# Mutating a minibinder against a Winogradskyella DUF922 domain-containing protein

Target sequence: MIRLFFALLFVTSFTFAQDKDLETFSWQEDRPLVWADFKGKPNPNTDAAALTASGISFGFSIGKTGNRITDFSTTVECLFYPSESWYKVEDADDHILKHEQLHFNITELHARMFRQQISELRASSQLKTQLNSLYKAISKASYEMQNKYDDETNHSINKEQQAAWQNYITAELKKLEAFKTQ

Starting binder, 66 residues: MRTREKYPNVFIYTKEELEEWLELAKKAGLKDYLVDKDDDGTFSVYILTEYEESPTEEELKELLAQ

Backbone model:
């Protein structure tokens, strides 16, 4: 019996206290995922063939003169988490790997959208509130699109929908090329 | 006088996730962070590297009780 899988975007309860032991790497256009990147222990109690753990890491810095905010900068990273990502050797193939790659690409799309939204902000007393609201909204939008992707493709089983999603995400990434993860 | 506040990481947690994170932060000795409760009932945690003090245990208990 060949189990068909579903891929889940895992939004981990990551903490800074665990960060020094947690491997990550950034999305790169010329570095496709390989199964060797999925280092986590497979979950035998699910039908899923693989799990991609990725997310948007966000930090910022505010410059002040006296009490007046004079400038700000942000760091937005699109990260893959090898230790939280896994696959079942008996189920994994190139088709499933491409499905998992698109999960990571959807996260990159949302990182690009977040950078674009940040670029429209100005230094002000409301900056922390604005940045927080944007980060929460983009995180929710990414989660919702990740779920829609799996639902519409039936976790890669619907190959026509899989190809349509691939084309859609590729086109959307191109529109936001100026905001690519560097 | 010029100053710079740095927040290298921002996290958004449910109440349960925050409680788990606080235990890990205590074990690791992490003390420089801020916690805001947002209108939607989630919590934003800001890791600070410069100079704002983290909330006290009493402040966290009050925030979690809301």
């Amino acid at each position: 019996m060949i189990r068909l899988f579903f891929a889940l975007l895992f939004v981990t309860s990551f903490t800074f206290a665990q960060d020094k032991d947690l491997e990550t790497f950034s999305w790169q256009e010329d570095r496709p995922l390989v199964w060797a990147d999925f280092k986590g222990k497979p979950n035998p109690n699910t039908d899923a063939a693989a799990l991609t753990a990725s997310g948007i890491s966000f930090g910022f810095s505010i410059g002040k003169t006296g009490n007046r905010i004079t400038d700000f900068s942000t760091t937005v990273e699109c990260l893959f988490y090898p230790s939280e990502s896994w696959y079942k050797v008996e189920d994994a193939d190139d088709h499933i790997l491409k499905h998992e790659q698109l999960h990571f690409n959807i996260t990159e799309l949302h990182a690009r959208m977040f950078r674009q939204q940040i670029s429209e902000l100005r230094a002000s007393s409301q900056l922390k509130t604005q940045l927080n609201s944007l980060y929460k909204a983009i995180s929710k939008a990414s989660y919702e699109m990740q779920n829609k992707y799996d639902d519409e493709t039936n976790h890669s089983i619907n190959k026509e929908q899989q190809a349509a999603w691939q084309n859609y995400i590729t086109a959307e990434l191109k529109k936001l090329e100026a905001f690519k993860t560097q | 006088m010029r100053t710079r506040e740095k927040y290298p990481n921002v996290f958004i947690y449910t109440k349960e996730e925050l409680e788990e994170w606080l235990e890990l932060a205590k074990k690791a000795g992490l003390k420089d962070y801020l916690v805001d409760k947002d209108d939607d009932g989630t919590f934003s945690v800001y890791i600070l590297t410069e100079y704002e003090e983290s909330p006290t245990e009493e402040e966290l208990k009050e925030l979690l009780a809301q």

The site combines a target strand bearing F58 and F60 with a helix bearing K128, N132, Y135 and K136. The binder's first strand pairs with that strand through backbone hydrogen bonds, while its second and third strands reach the helix.

Every structure and binding outcome here comes from computation, not measurement. Each mutant is built on the best design so far, called the baseline, and all mutations are in the binder.

## W21->F

Helix residue W21 grazes target F14 and F16. What does a smaller ring do?

Result: Predicted affinity rises, and this mutant becomes the baseline. F21 rests against target F14, perhaps fitting more easily, while the binder shifts and its Y13 and L30 lose their contacts.

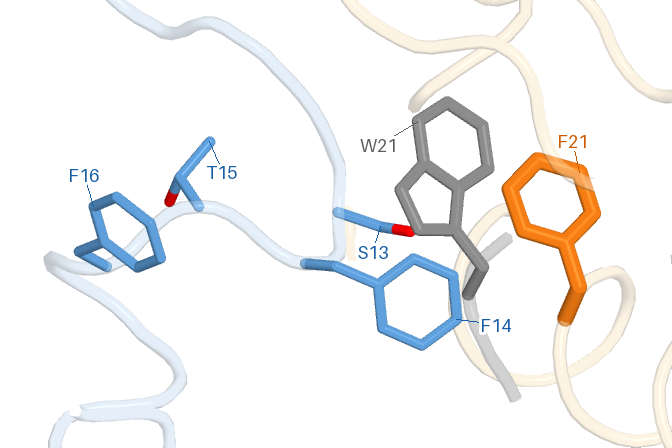
W21->F beside target F14 and F16, with the old side chain gray, the new one orange and target residues blue. Here and below, any dashes link polar atoms that lie close in one sampled model; the discussion ignores those that don't recur across predictions.

## Y7->M and P55->E

Binder Y7 meets target F60 through both backbone and side chain; loop residue P55 has no lasting contact. How do methionine and glutamate fare?

Result: Predicted binding is far weaker, and the baseline stays. No reliable pose emerges. Losing the ring beside F60 may be responsible, though neither mutation is isolated.

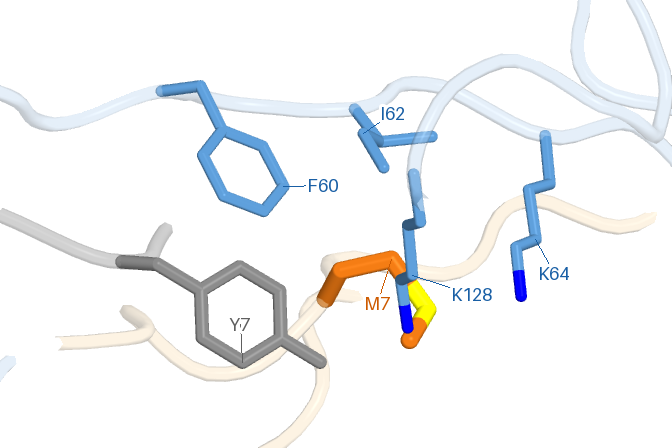
Y7->M overlaid on the earlier pose, near target F60 and K128.

## R2->Q and R4->W

On the first strand, R2 brushes target K64 and T65, while R4 hydrogen-bonds to S61, touches I62 and forms a salt bridge with D71. What follows from replacing both arginines?

Result: The pair is predicted to be very damaging and is dropped. The binder's placement is uncertain, but tryptophan cannot reproduce the charge pairing with D71, a plausible cost.

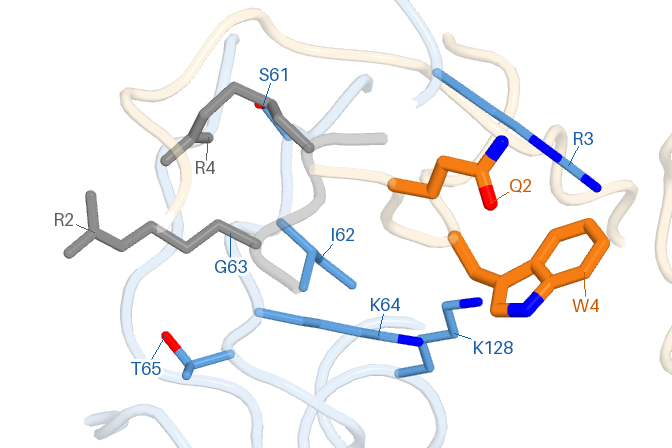
R2->Q and R4->W overlaid on the earlier pose, near target S61, I62, K64 and T65.

## V10->I and D38->N

Binder V10 pairs with target F58's backbone and nestles among F58, F60 and Y135. Second-strand D38 forms a salt bridge with target K136. How do two conservative mutations compare?

Result: The mutant ranks worse and is set aside. Isoleucine might crowd the aromatic cluster, but without a dependable pose the cause remains open.

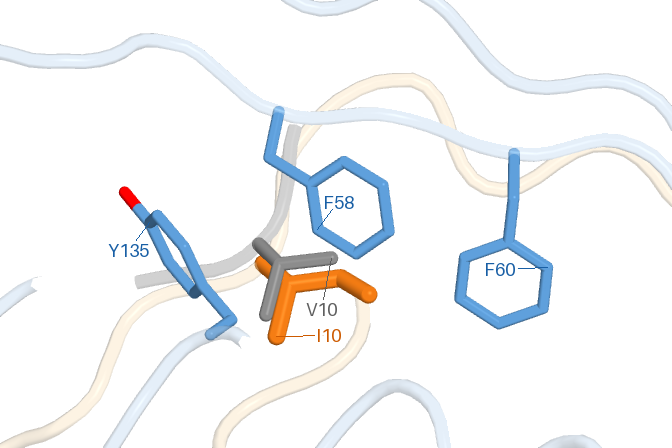
V10->I with target F58, F60 and Y135.

## D38->W and E52->W

Binder D38 pairs with target K136, and third-strand E52 has no regular partner. What if both become tryptophan?

Result: Predicted affinity falls, so the baseline holds. The binder sits differently, with W38 against target S133 and K136, and W52 against F14. The bulky rings may favor a poorer arrangement.

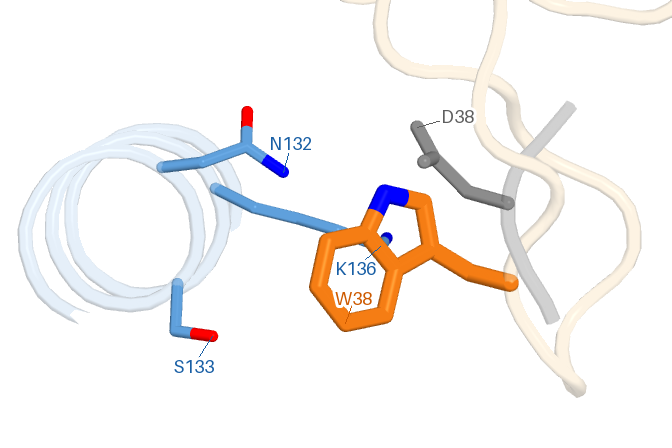
D38->W with target N132, S133 and K136.

## R4->N and P55->L

Binder R4 engages target S61, I62 and D71, while P55 makes no consistent contact. What do asparagine and leucine bring?

Result: They are predicted to weaken binding greatly and are discarded. The pose is unresolved. Both mutants lacking R4 fare badly, suggesting that its long, positive side chain matters, although each carries a second mutation.

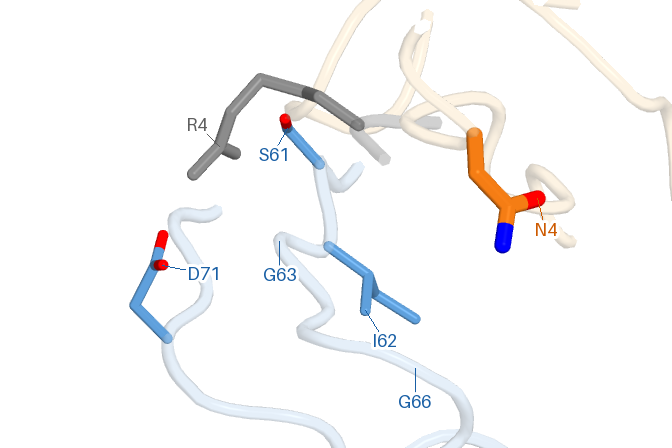
R4->N overlaid on the earlier pose, near target S61, I62 and D71.

## Y7->E and I47->M

Binder Y7 lies against target F60; third-strand I47 has no stable contact in this baseline. How does an acid at 7 fare alongside methionine at 47?

Result: This mutant ranks far worse, has no trustworthy pose and is dropped. A charged carboxylate is probably a poor neighbor for F60's nonpolar ring.

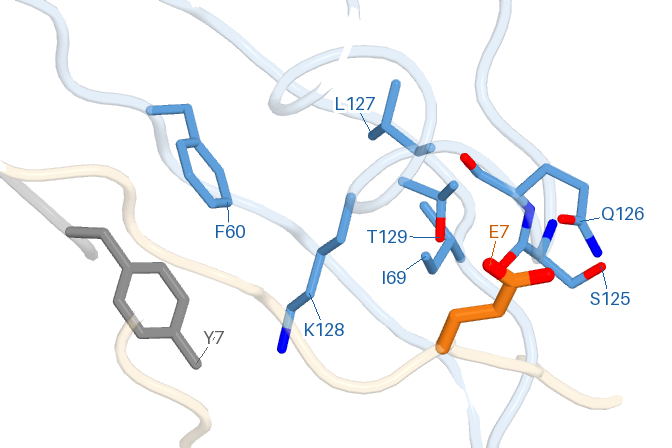
Y7->E overlaid on the earlier pose, near target F60 and K128.

## E52->R

Binder E52 makes no persistent target contact. Does reversing its charge matter?

Result: Predicted binding is weaker, so E52 stays. The pose moves, but R52 finds no partner either, and the contacts do not explain the decline.

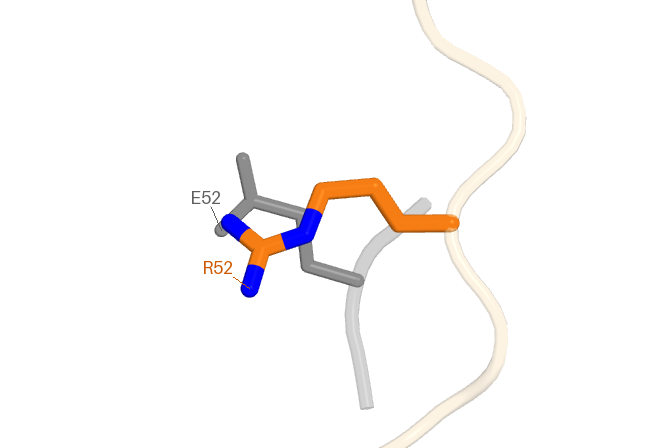
E52->R with the old binder overlaid on the new pose and no target residue near enough to draw.

## P8->K and D36->F

First-strand P8 skims target F58 and G59, while second-strand D36 lacks a steady partner. What happens with lysine and phenylalanine?

Result: Predicted affinity rises sharply, and both mutations enter the baseline. F36 lies against target K128, T129 and N132, whereas K8 only brushes S57 through G59. In the shifted pose, binder N9 takes over V10's backbone bond to target F58, and binder Y46 also reaches F58. Removing proline may regularize the strand, and phenylalanine may cover helix surface, but their contributions cannot be separated.

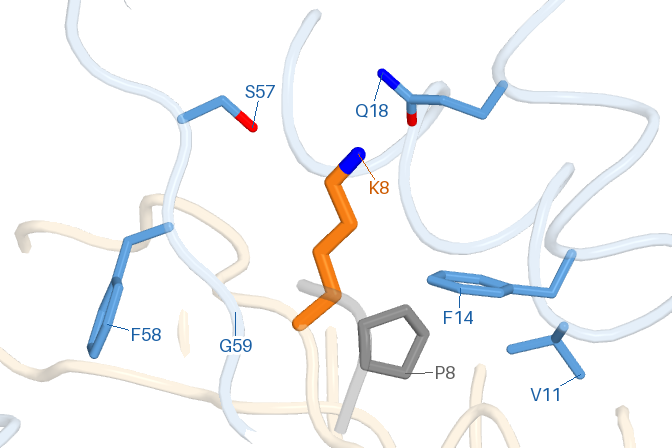
P8->K with target S57, F58 and G59.

## Y46->T

Third-strand Y46 touches target F58, F60 and N132, and hydrogen-bonds to N132. What does a smaller hydroxyl-bearing residue do?

Result: It is predicted to be severely damaging, so Y46 remains. T46 hardly reaches F60 and N132, and binder D38 and S44 also lose their hydrogen bonds to N132. Tyrosine's length and ring likely let it bridge the target's strand and helix.

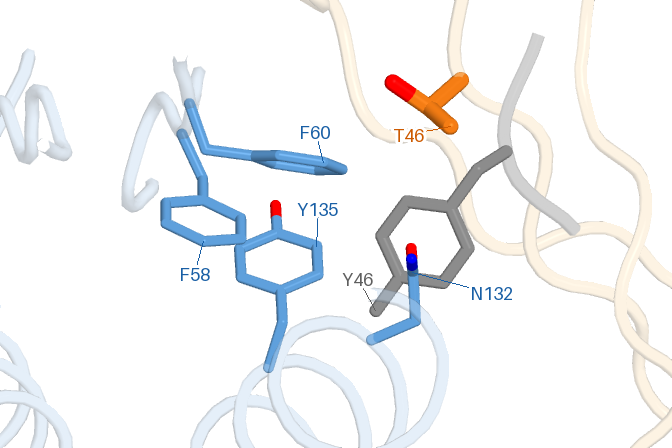
Y46->T with target F58, F60, N132 and Y135.

## N9->A

Binder N9 bonds to the backbone of target F58 and leans on Y135. What does trimming it change?

Result: Alanine is predicted to be tolerated, ranking about the same, and the baseline is unchanged. A9 keeps the backbone bond and contacts both F58 and Y135, so the side-chain amide appears dispensable.

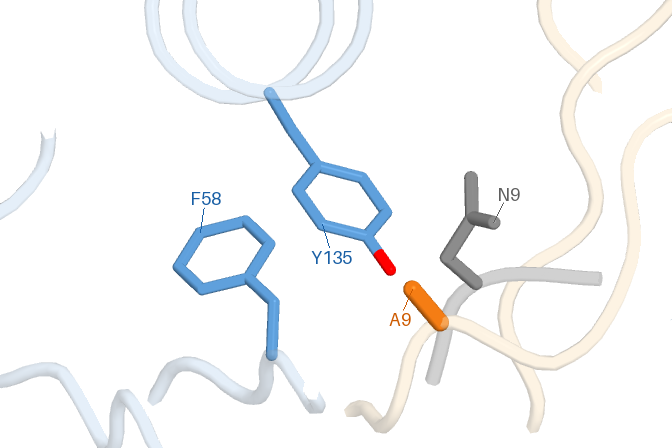
N9->A with target F58 and Y135.

## F21->W and D38->N

Binder F21 now has no lasting contact. D38 hydrogen-bonds to target N132 and meets K136 through packing and a salt bridge. What comes of restoring tryptophan and neutralizing the acid?

Result: The pair is predicted to be advantageous and becomes the baseline. N38 keeps the hydrogen bond and packing without the salt bridge, and W21 has no steady partner. The pose shifts, bringing binder I12 against target Y135 and K136, which may explain the gain. Neither mutation can be credited alone.

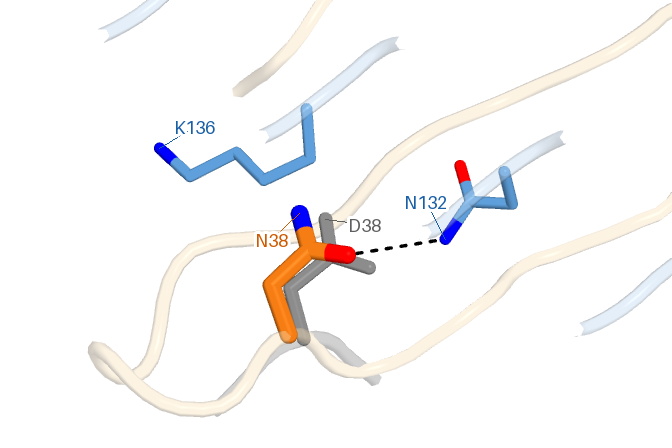
D38->N with target N132 and K136.

## Y7->V and I12->W

Along the first strand, Y7 contacts target F60, and I12 contacts Y135 and K136. What if one shrinks while the other grows?

Result: Predicted affinity falls steeply, and neither is kept. V7 still meets F60 and W12 additionally reaches target S139, but binder N9 loses Y135. The missing ring at 7 or crowding at 12 could be responsible.

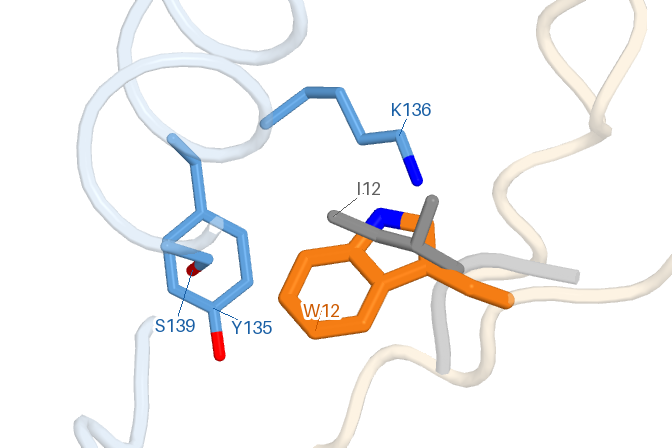
I12->W with target Y135, K136 and S139.

## T42->W and Y46->L

On the third strand, T42 hydrogen-bonds to target K136, while Y46 spans F58, F60 and N132. How do more hydrophobic replacements fare?

Result: The mutant ranks far worse, leaving the baseline in place. L46 retains F58 and F60 but loses N132, and W42 instead meets target A53, Y81 and E84. Binder I12 and F36 also lose helix contacts, suggesting a loosened hold on the target helix.

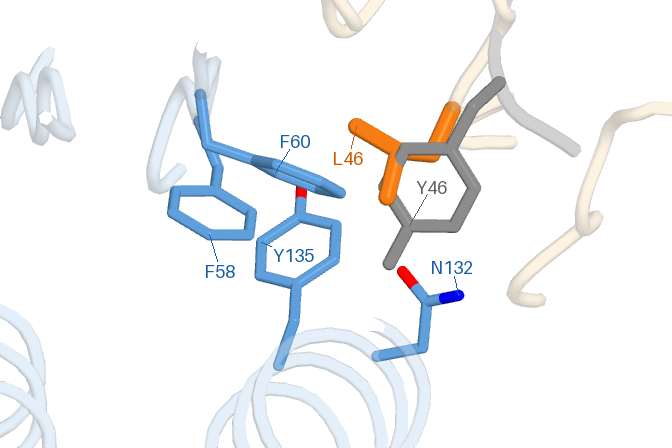
Y46->L with target F58, F60, N132 and Y135.

## Y7->W

Binder Y7 pairs with and rests on target F60. What does a larger ring do?

Result: Predicted binding is about unchanged, and Y7 stays. W7 preserves both interactions, while binder R4 gains contact with target I62 and binder E5 a salt bridge with K64. Either aromatic residue seems to suit F60.

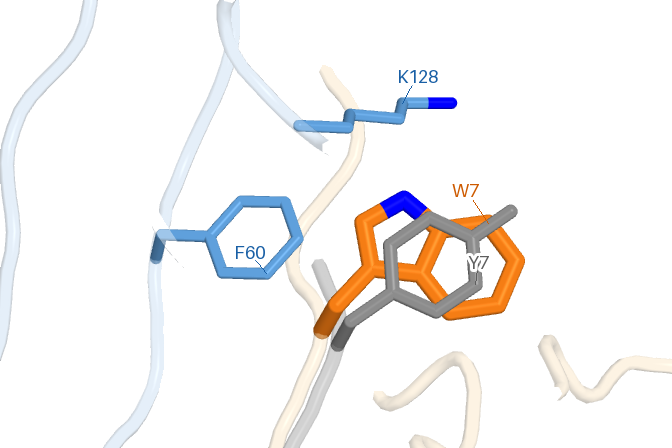
Y7->W with target F60 and K128.

## K8->D and A28->Y

In this baseline, K8 forms a salt bridge with target D19, and helix residue A28 touches target F16. What follows from reversing the charge and enlarging the alanine?

Result: The pair is predicted to be tolerated, with no clear change, and is not carried forward. D8 only grazes target F58 and G59, and Y28 has no stable contact, so the D19 and F16 interactions probably contribute little.

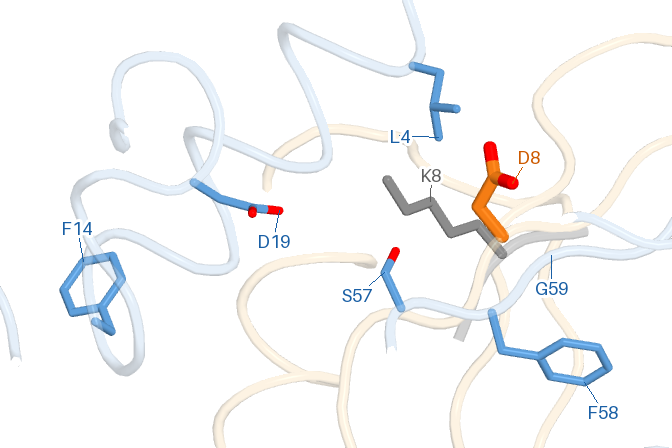
K8->D with target D19, F58 and G59.

## The best design and what the target favors

The best design is the F21->W, D38->N mutant: MRTREKYKNVFIYTKEELEEWLELAKKAGLKDYLVFKNDDGTFSVYILTEYEESPTEEELKELLAQ

It differs from the start by P8->K, D36->F and D38->N, since position 21 returns to tryptophan. Its predicted binding is far stronger, and its interface is modelled with confidence.

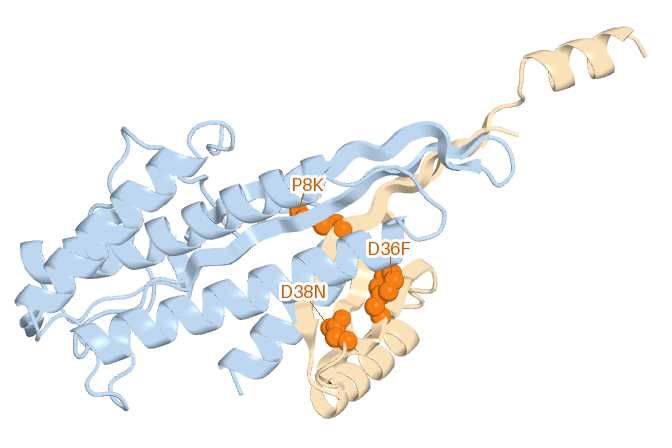
The final complex, with the target pale blue, the binder pale orange and side chains that differ from the start as orange spheres.

The predictions favor a binder strand paired with the target backbone from F58 to G66. Along it, they appear to prefer arginine at 4 for target D71 and an aromatic residue at 7 for F60, though much of that evidence comes from double mutants. Position 8 accepts lysine or aspartate in the combinations tried, and position 9 accepts alanine.

Toward the target helix, the clearest preference is tyrosine at 46, which joins aromatic packing against F58 and F60 with a hydrogen bond to N132. The best design also places binder F36 and I12 against this helix, with small polar residues at 38, 42 and 44 engaging target N132 and K136. Position 38 need not be charged.

The predictions argue against shortening Y46, replacing R4, removing the ring at 7 or putting arginine at 52. Mutants with tryptophan at 12, 38 or 42, or isoleucine at 10, also rank worse, although each carries another mutation.